# DUF4097 Domain-Containing Protein: A Minibinder, One Mutation at a Time

The target is a DUF4097 domain-containing protein.

Target sequence: MFFSKNEEDKAKLVNEVLSKDSFDKLNIELIDIDLKVESGNSFEIHYRGPLDEKPSVEFKNDGLEVKEPKVDRKHGKFWKKGFIEVNLVSHNDSGNLVVTVPDGHHLSEVKTTTVSGDTDIKNLIVDSLAVFVANGDINLNKGQYDEVKLTTTSGDIDLKKVAVRQGKVKLTSGDSKIEDSTVFDELKVSTTSGDNLVKDVKVAQYRLSTLSGDNSLFGKNGSTEKVNSANGEGTIILSTLSGDNTVK

Starting design, a 65-residue minibinder: MSSKEDKKREKELEEIAKSLDKIMDAFEEAFKNGKLGSDAFYKEMKKDMAEHAESLKKFLEASKK

The two are predicted to dock like this:
Amino acid sequence: MFFSKNEEDKAKLVNEVLSKDSFDKLNIELIDIDLKVESGNSFEIHYRGPLDEKPSVEFKNDGLEVKEPKVDRKHGKFWKKGFIEVNLVSHNDSGNLVVTVPDGHHLSEVKTTTVSGDTDIKNLIVDSLAVFVANGDINLNKGQYDEVKLTTTSGDIDLKKVAVRQGKVKLTSGDSKIEDSTVFDELKVSTTSGDNLVKDVKVAQYRLSTLSGDNSLFGKNGSTEKVNSANGEGTIILSTLSGDNTVK
Amino acid sequence: MSSKEDKKREKELEEIAKSLDKIMDAFEEAFKNGKLGSDAFYKEMKKDMAEHAESLKKFLEASKK
Repeated sequence: MFFSKNEEDKAKLVNEVLSKDSFDKLNIELIDIDLKVESGNSFEIHYRGPLDEKPSVEFKNDGLEVKEPKVDRKHGKFWKKGFIEVNLVSHNDSGNLVVTVPDGHHLSEVKTTTVSGDTDIKNLIVDSLAVFVANGDINLNKGQYDEVKLTTTSGDIDLKKVAVRQGKVKLTSGDSKIEDSTVFDELKVSTTSGDNLVKDVKVAQYRLSTLSGDNSLFGKNGSTEKVNSANGEGTIILSTLSGDNTVK
Repeated sequence: MSSKEDKKREKELEEIAKSLDKIMDAFEEAFKNGKLGSDAFYKEMKKDMAEHAESLKKFLEASKK
């Protein structure tokens, strides 16, 4: 052991409130921390995880910016304190960040970026939501979103009980599921490898396309398009290169 | 104002999203027009997928620093 007991205890895990400031715009940039953004009683940003990965919080560009620091893995000797902590992180001891806003609070912009980790968003009211995850899942449960842009390059995207005016959902590799939701204008889901499922979503138009796979539209195998103006407005478009599209 | 590093990261994320859009736009156009079996489509698709993979690789490498 090349570290003192005090350094080991101090550097392992922290459990801290990083901010109680209010905001209408939120920008989050993470590397391997799991993210939750949810409604609750008050504004709070809470971090649990390794001290050397603790995000910084700064009010900038008329909003709150939360950034996970980069750990310098190229730095020299293995005797350094950071070497042991880096190894612990690389064994899946990822951190957890929870952002809470008051229930019913209107956010003008939420933008999040994660390299490796999940992003869960619960019951927000957001004008513009943009979520990027390279490796991990994106889950939206409840809430109202005027414009939504969700992207994962490796992982799944689930939307449940959301209201969206317009949005784009993009996956390179993984599955999408949209369930029990409302779409006012257009929601487009695109996957290069994976399946797209829409369940219990009433819109005026459905369009499905796949290069290699099957389309199923309300039990009609091979059906790719349906128009039903009695369902009100809205369009759902599902596209995948390799995989199935299902609407039911 | 955003820092120079923030603007570079935003551009990298935008390139990932744009390259994925290129893939899906090319596919959807060919699907709508009945051109999925054409050599031009497959050539375009291979190029666009390679560009997307490269954009992701650049982002991941920059994020390690």

Every effect on binding described here comes from a computed score of the interface, not from an experiment, and the structures are computed models too.

## Threonine in place of Met24, leucine in place of Phe59

Met24 sits midway along the binder's first helix, and Phe59 near the end of its second. What happens when threonine replaces the first and leucine the second? The pair is less likely to bind, by the model, and the starting design stays the current lead. Met24 had been resting against the target's Ser190, Thr191 and Ser239, and Phe59 against Thr113, Val115 and Phe132. The variant is not placed with confidence, so it offers no new contacts to read. Both mutations shrink a hydrophobic side chain, which may weaken the grip, but the step cannot say which one matters more.

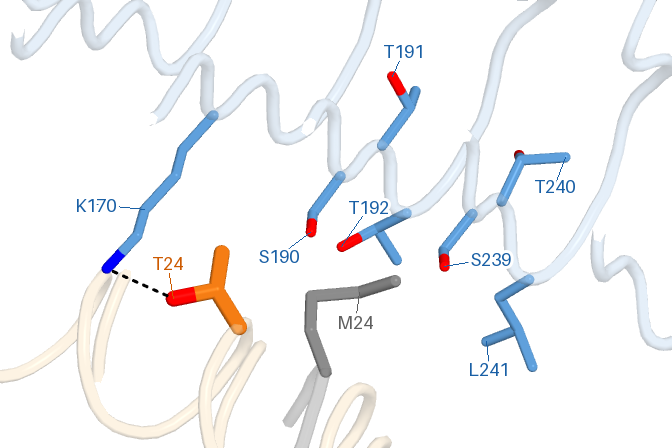
Threonine in place of Met24, near the target's Ser190, Thr191 and Ser239; the old side chain is gray, the new one orange and the target's residues blue. Throughout, dashed lines are the polar contacts of just the one model drawn; only those that persist from model to model count as bonds in the text.

## Histidine in place of Leu56

Leu56 lies on the second helix, against the target's Thr153. Can a histidine do its job? It is expected to hurt, and the current lead is unchanged. The leucine made a small, greasy contact with Thr153; with histidine, the model no longer settles on a trustworthy placement. A likely reason is polarity: histidine is a poorer partner than leucine for a contact that relies on hydrophobic surface.

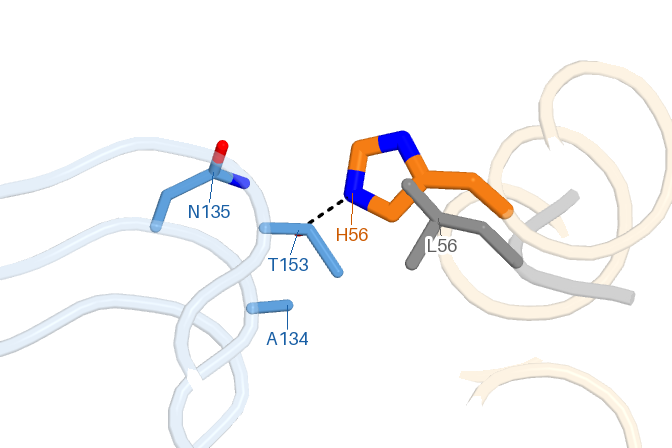
Histidine in place of Leu56, with the target's Ala134, Asn135 and Thr153.

## Asparagine in place of Glu10

Glu10, on the first helix, forms a salt bridge with the target's Lys111. Should we expect a loss if a neutral asparagine takes its place? The variant ranks better, by the model, and becomes the current lead. Yet the salt bridge is gone, and Asn10 only grazes Glu29 and Lys111. The contacts don't explain this gain. What the step does show is that a visible salt bridge is not always worth keeping.

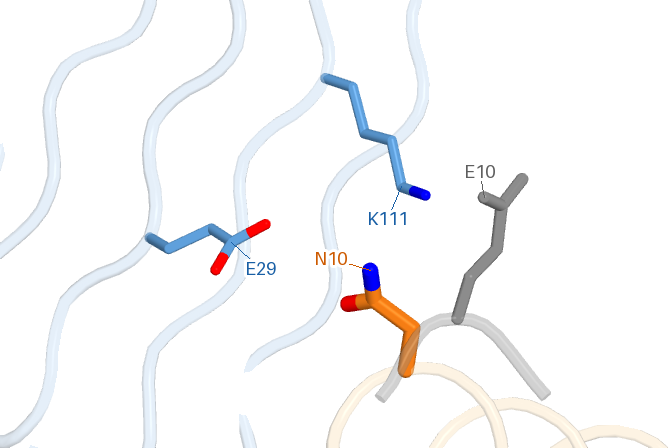
Asparagine in place of Glu10, beside the target's Glu29 and Lys111.

## Phenylalanine in place of Leu36

Leu36 sits in the loop between the helices and touches the target's Leu211. Would a larger, aromatic side chain hold that leucine better? Predicted affinity decreases, and the mutation is not kept. The leucine-to-leucine contact gives way to a model with no dependable pose. Perhaps the ring is too bulky for this spot, though without a reliable pose that remains a guess.

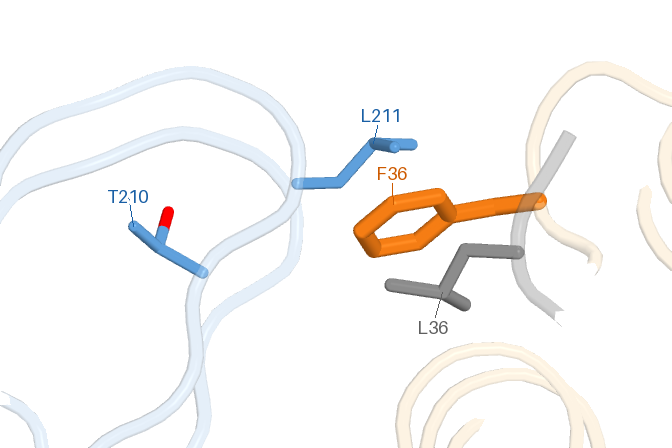
Phenylalanine in place of Leu36, near the target's Thr210 and Leu211.

## Glutamine in place of Phe27 and of Phe59

Now both helices lose an aromatic residue at once. How much does the interface depend on Phe27 and Phe59? A great deal, it seems: the double mutant ranks far worse in the model, and the current lead stands. Phe27 had been packed against the target's Ser209, Thr210, Leu211 and Leu241, and Phe59 against Val115. With two glutamines, the binder has no confident position on the target. Swapping hydrophobic rings for polar chains probably costs buried contact, but the two losses cannot be told apart.

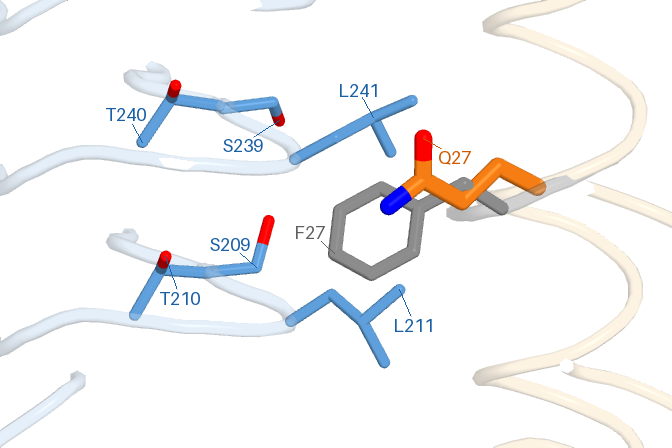
Glutamine in place of Phe27, laid onto the earlier design's pose, with the target's Ser209, Thr210, Leu211 and Leu241.

## Phenylalanine in place of Leu20

Leu20, on the first helix, leans on the target's Lys170. What does a phenylalanine do here? It is predicted to be helpful, and the variant becomes the current lead. Phe20 keeps Lys170 and also reaches Leu171, Ser190 and Thr192. Elsewhere, the binder's Phe41 now meets Leu211. The inference is one of size: a broader side chain covers more of the target, and here there is room for it.

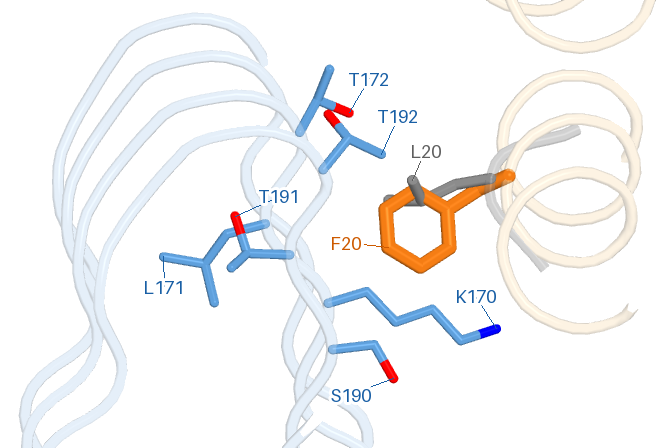
Phenylalanine in place of Leu20, with the target's Lys170, Leu171, Ser190 and Thr192.

## Serine in place of Asp6, arginine in place of Leu13

Both positions are on the first helix. Asp6 has a salt bridge with the target's Lys67 but also lies close to Glu29, another acid; Leu13 packs against Thr113 and Phe132. Do serine and arginine serve better? Together they are more likely to bind, by the model, and both are carried forward. Ser6 hydrogen-bonds to Glu29, while Arg13 hydrogen-bonds to Thr113 and still covers Phe132. Arg9 trades its salt bridge with Glu29 for a hydrogen bond to the backbone of Leu30, Met1 touches Ile31, and Phe59 regains Thr113. Relief of the repulsion between Asp6 and Glu29 may contribute, but the credit cannot be divided.

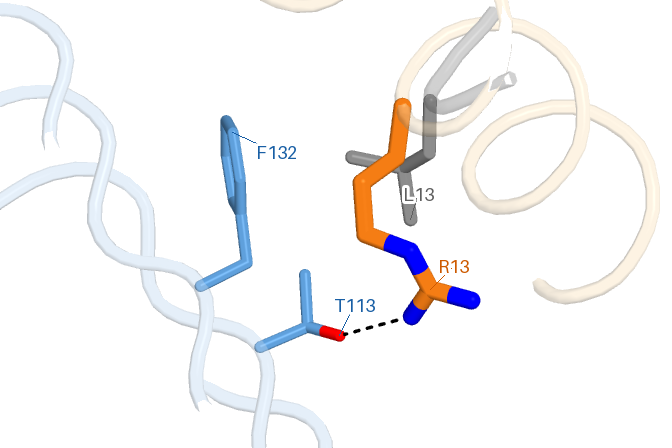
Arginine in place of Leu13, with the target's Thr113 and Phe132.

## Methionine in place of Arg9, isoleucine in place of Leu56

Arg9 now hydrogen-bonds to the backbone of the target's Leu30 and packs on Thr113. Can an uncharged methionine replace it, while isoleucine replaces Leu56? The pair is expected to help, and it forms the new current lead. Met9 lies against Glu29 and Thr113, and Ile56 keeps the contact with Thr153. Arg13 gains Lys111, Ile16 gains Thr153 and Ser63 gains Val115, while Lys65 loses a backbone hydrogen bond to Lys70. Extra hydrophobic packing may outweigh the lost polar contacts, though neither mutation can claim the gain alone.

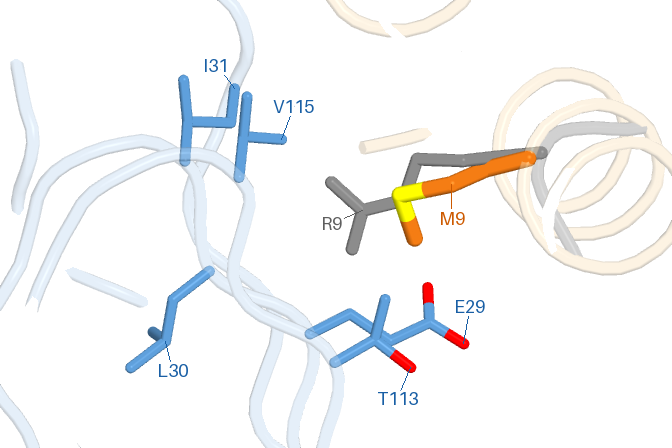
Methionine in place of Arg9, around the target's Glu29, Leu30 and Thr113.

## Asparagine in place of Lys65

Lys65 is the binder's final residue, brushing the target's Lys70 and Val71. Does removing its charge matter? The mutation is predicted to be harmless, neither better nor worse, and the current lead stays as it is. Asn65 still brushes Lys70. A contact this light probably has little to give or lose.

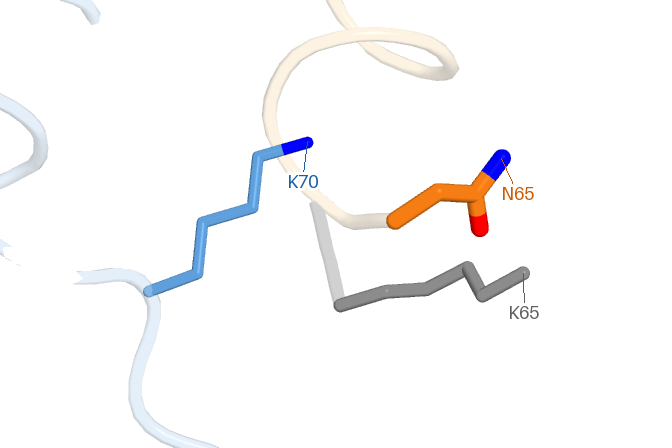
Asparagine in place of Lys65, near the target's Lys70.

## Glutamine in place of Met1, leucine in place of Phe31

Met1 rests on the target's Ile31 at one end of the binder, and Phe31 on Ser209 near the end of the first helix. What if both contacts are weakened? Predicted affinity hardly moves, and neither mutation is adopted. Gln1 finds no steady partner, Leu31 just grazes Ser209, and Glu5 lets go of Lys70. These contacts seem to matter little, unless one mutation offsets the other.

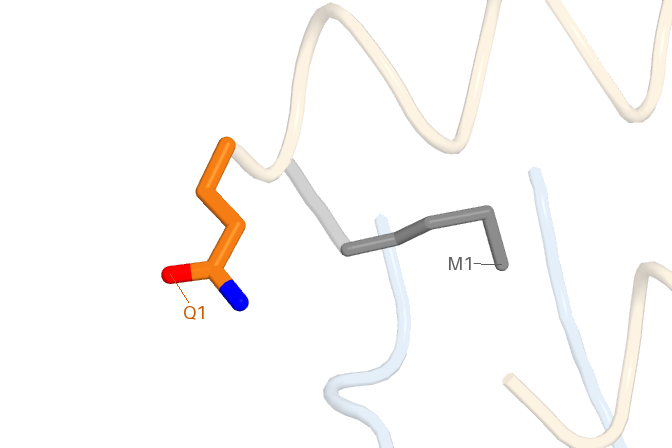
Glutamine in place of Met1, with the old binder laid onto the new pose and no target residue close enough to be drawn.

## Glutamine in place of Phe27, glutamate in place of Ser63

Phe27 is tested again, this time alongside a new acid on the second helix. Can a salt bridge make up for a lost ring? This pair ranks worse, by the model, and the current lead holds. Glu63 does pair with the target's Lys70 and keeps Val115. Gln27, however, retains only Leu241 and a hydrogen bond to the backbone of Thr240, giving up Ser209, Thr210 and Leu211. Nearby, Glu28, Phe31 and Leu36 lose their contacts with Ser239, Ser209 and Leu211. The lost hydrophobic packing is the likelier cause, though the two mutations were not separated.

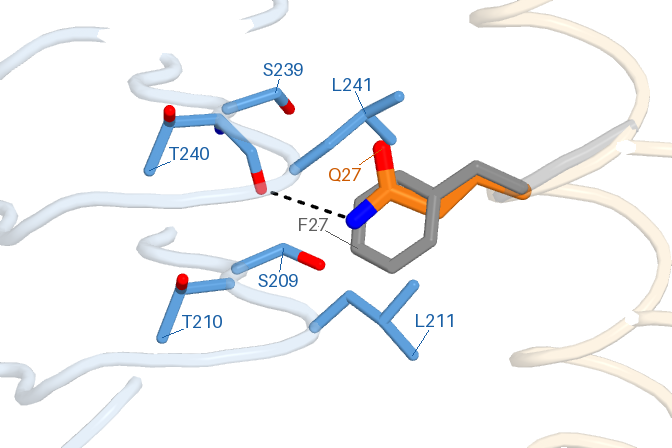
Glutamine in place of Phe27, with the target's Ser209, Thr210, Thr240 and Leu241.

## Phenylalanine in place of Met1, valine in place of Ile56

Could a larger first residue and a slightly smaller Ile56 improve the fit? The model sees no real difference, so neither is kept. Phe1 looks busier than Met1: it covers the target's Glu29, Ile31 and Lys70 and forms a backbone-to-backbone hydrogen bond with Glu68. Val56 holds on to Thr153. The contacts don't explain why the added packing brings no gain.

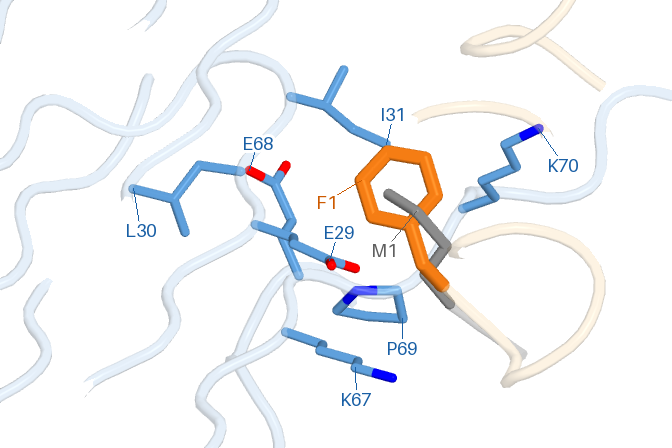
Phenylalanine in place of Met1, with the target's Glu29, Ile31, Glu68 and Lys70.

## Aspartate in place of Ser3

Ser3, near the start of the first helix, has no steady contact with the target. Would an acid facing basic residues add something? It ranks level with the current lead, which stays in place. Asp3 forms salt bridges with the target's Lys60 and Lys67, yet predicted affinity does not follow. One plausible reason is that charged groups give up favorable contact with water when they pair, cancelling much of the benefit.

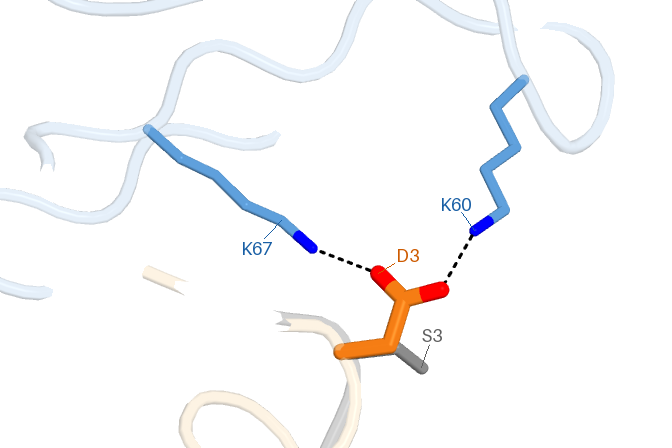
Aspartate in place of Ser3, with the target's Lys60 and Lys67.

## Leucine in place of Phe31, valine in place of Ala62

Leucine returns at position 31, now with valine for Ala62 on the second helix. Does the new partner change the result? Predicted affinity increases, and the pair becomes the current lead. Leu31 again only skims the target's Ser209, Val62 keeps the backbone hydrogen bond to Lys70 that Ala62 made, and Glu28 loses its hydrogen bond to Ser239. The contacts don't account for the gain, and it belongs to the pair.

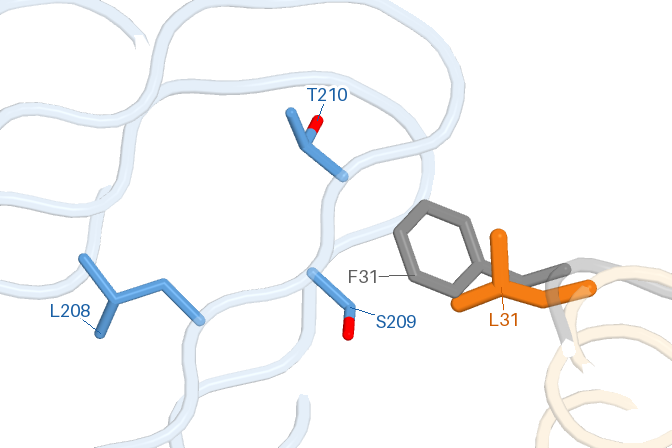
Leucine in place of Phe31, near the target's Leu208, Ser209 and Thr210.

## Arginine in place of Lys58, asparagine in place of Lys65

Lys58 points at nothing steady on the target, while Lys65 packs on Lys70, Val71 and Arg73, with its charge close to that of Arg73. Does changing both shift the balance? The result is neutral, by the model, and the current lead is kept. Arg58 still has no steady partner, and Asn65 touches Lys70 only lightly. Lost packing and relieved repulsion may roughly cancel at position 65.

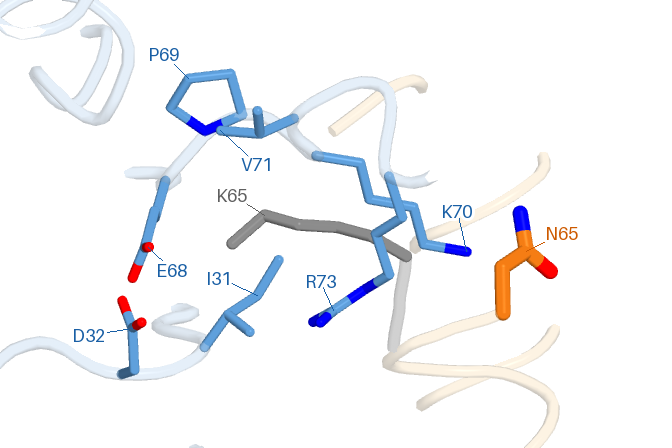
Asparagine in place of Lys65, with the target's Lys70, Val71 and Arg73.

## The design that emerges

The overall best is the variant with Leu31 and Val62, which also carries Ser6, Met9, Asn10, Arg13, Phe20 and Ile56. It ranks far better than the starting design, by the model.

Final design: MSSKESKKMNKEREEIAKSFDKIMDAFEEALKNGKLGSDAFYKEMKKDMAEHAESIKKFLEVSKK

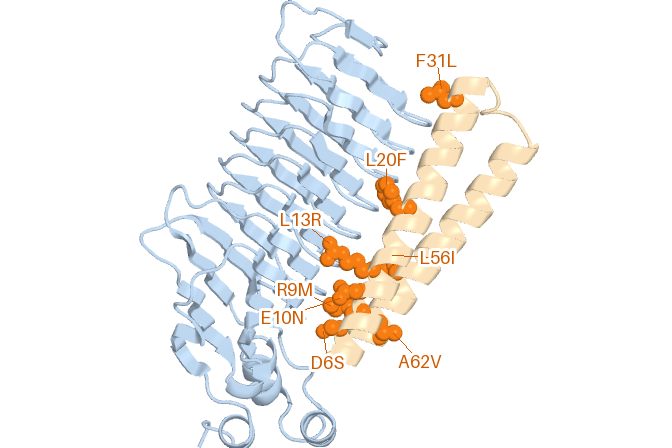
The whole final complex, with the target in pale blue, the binder in pale orange and the side chains that differ from the start as orange spheres.

## What this target wants from a binder

The predictions favor a hydrophobic stripe along both helices. Phenylalanine at position 20 has the clearest support, since it was tested alone and spreads over Lys170, Leu171, Ser190 and Thr192. Phe27 and Phe59 look worth keeping: every replacement tried there sat in a losing pair, so the case is strong but shared. Met24 has the same kind of support from a single pair. Position 56 favors an aliphatic side chain against Thr153, and histidine there is expected to hurt. In the loop, leucine is favored over phenylalanine at position 36.

The strand region around Glu29, Lys111 and Thr113 is less simple. Asparagine is favored over glutamate at position 10, even at the cost of a salt bridge. Serine at 6, arginine at 13 and methionine at 9 all arrived in winning pairs, so their separate worth is uncertain, as it is for Leu31 and Val62.

What should a designer avoid? Above all, putting polar side chains where the hydrophobic stripe meets the target, and counting salt bridges as if each were a sure gain. Positions 1, 3 and 65 tolerated the changes tried, with little predicted benefit, so the central contacts look like the better place to spend effort.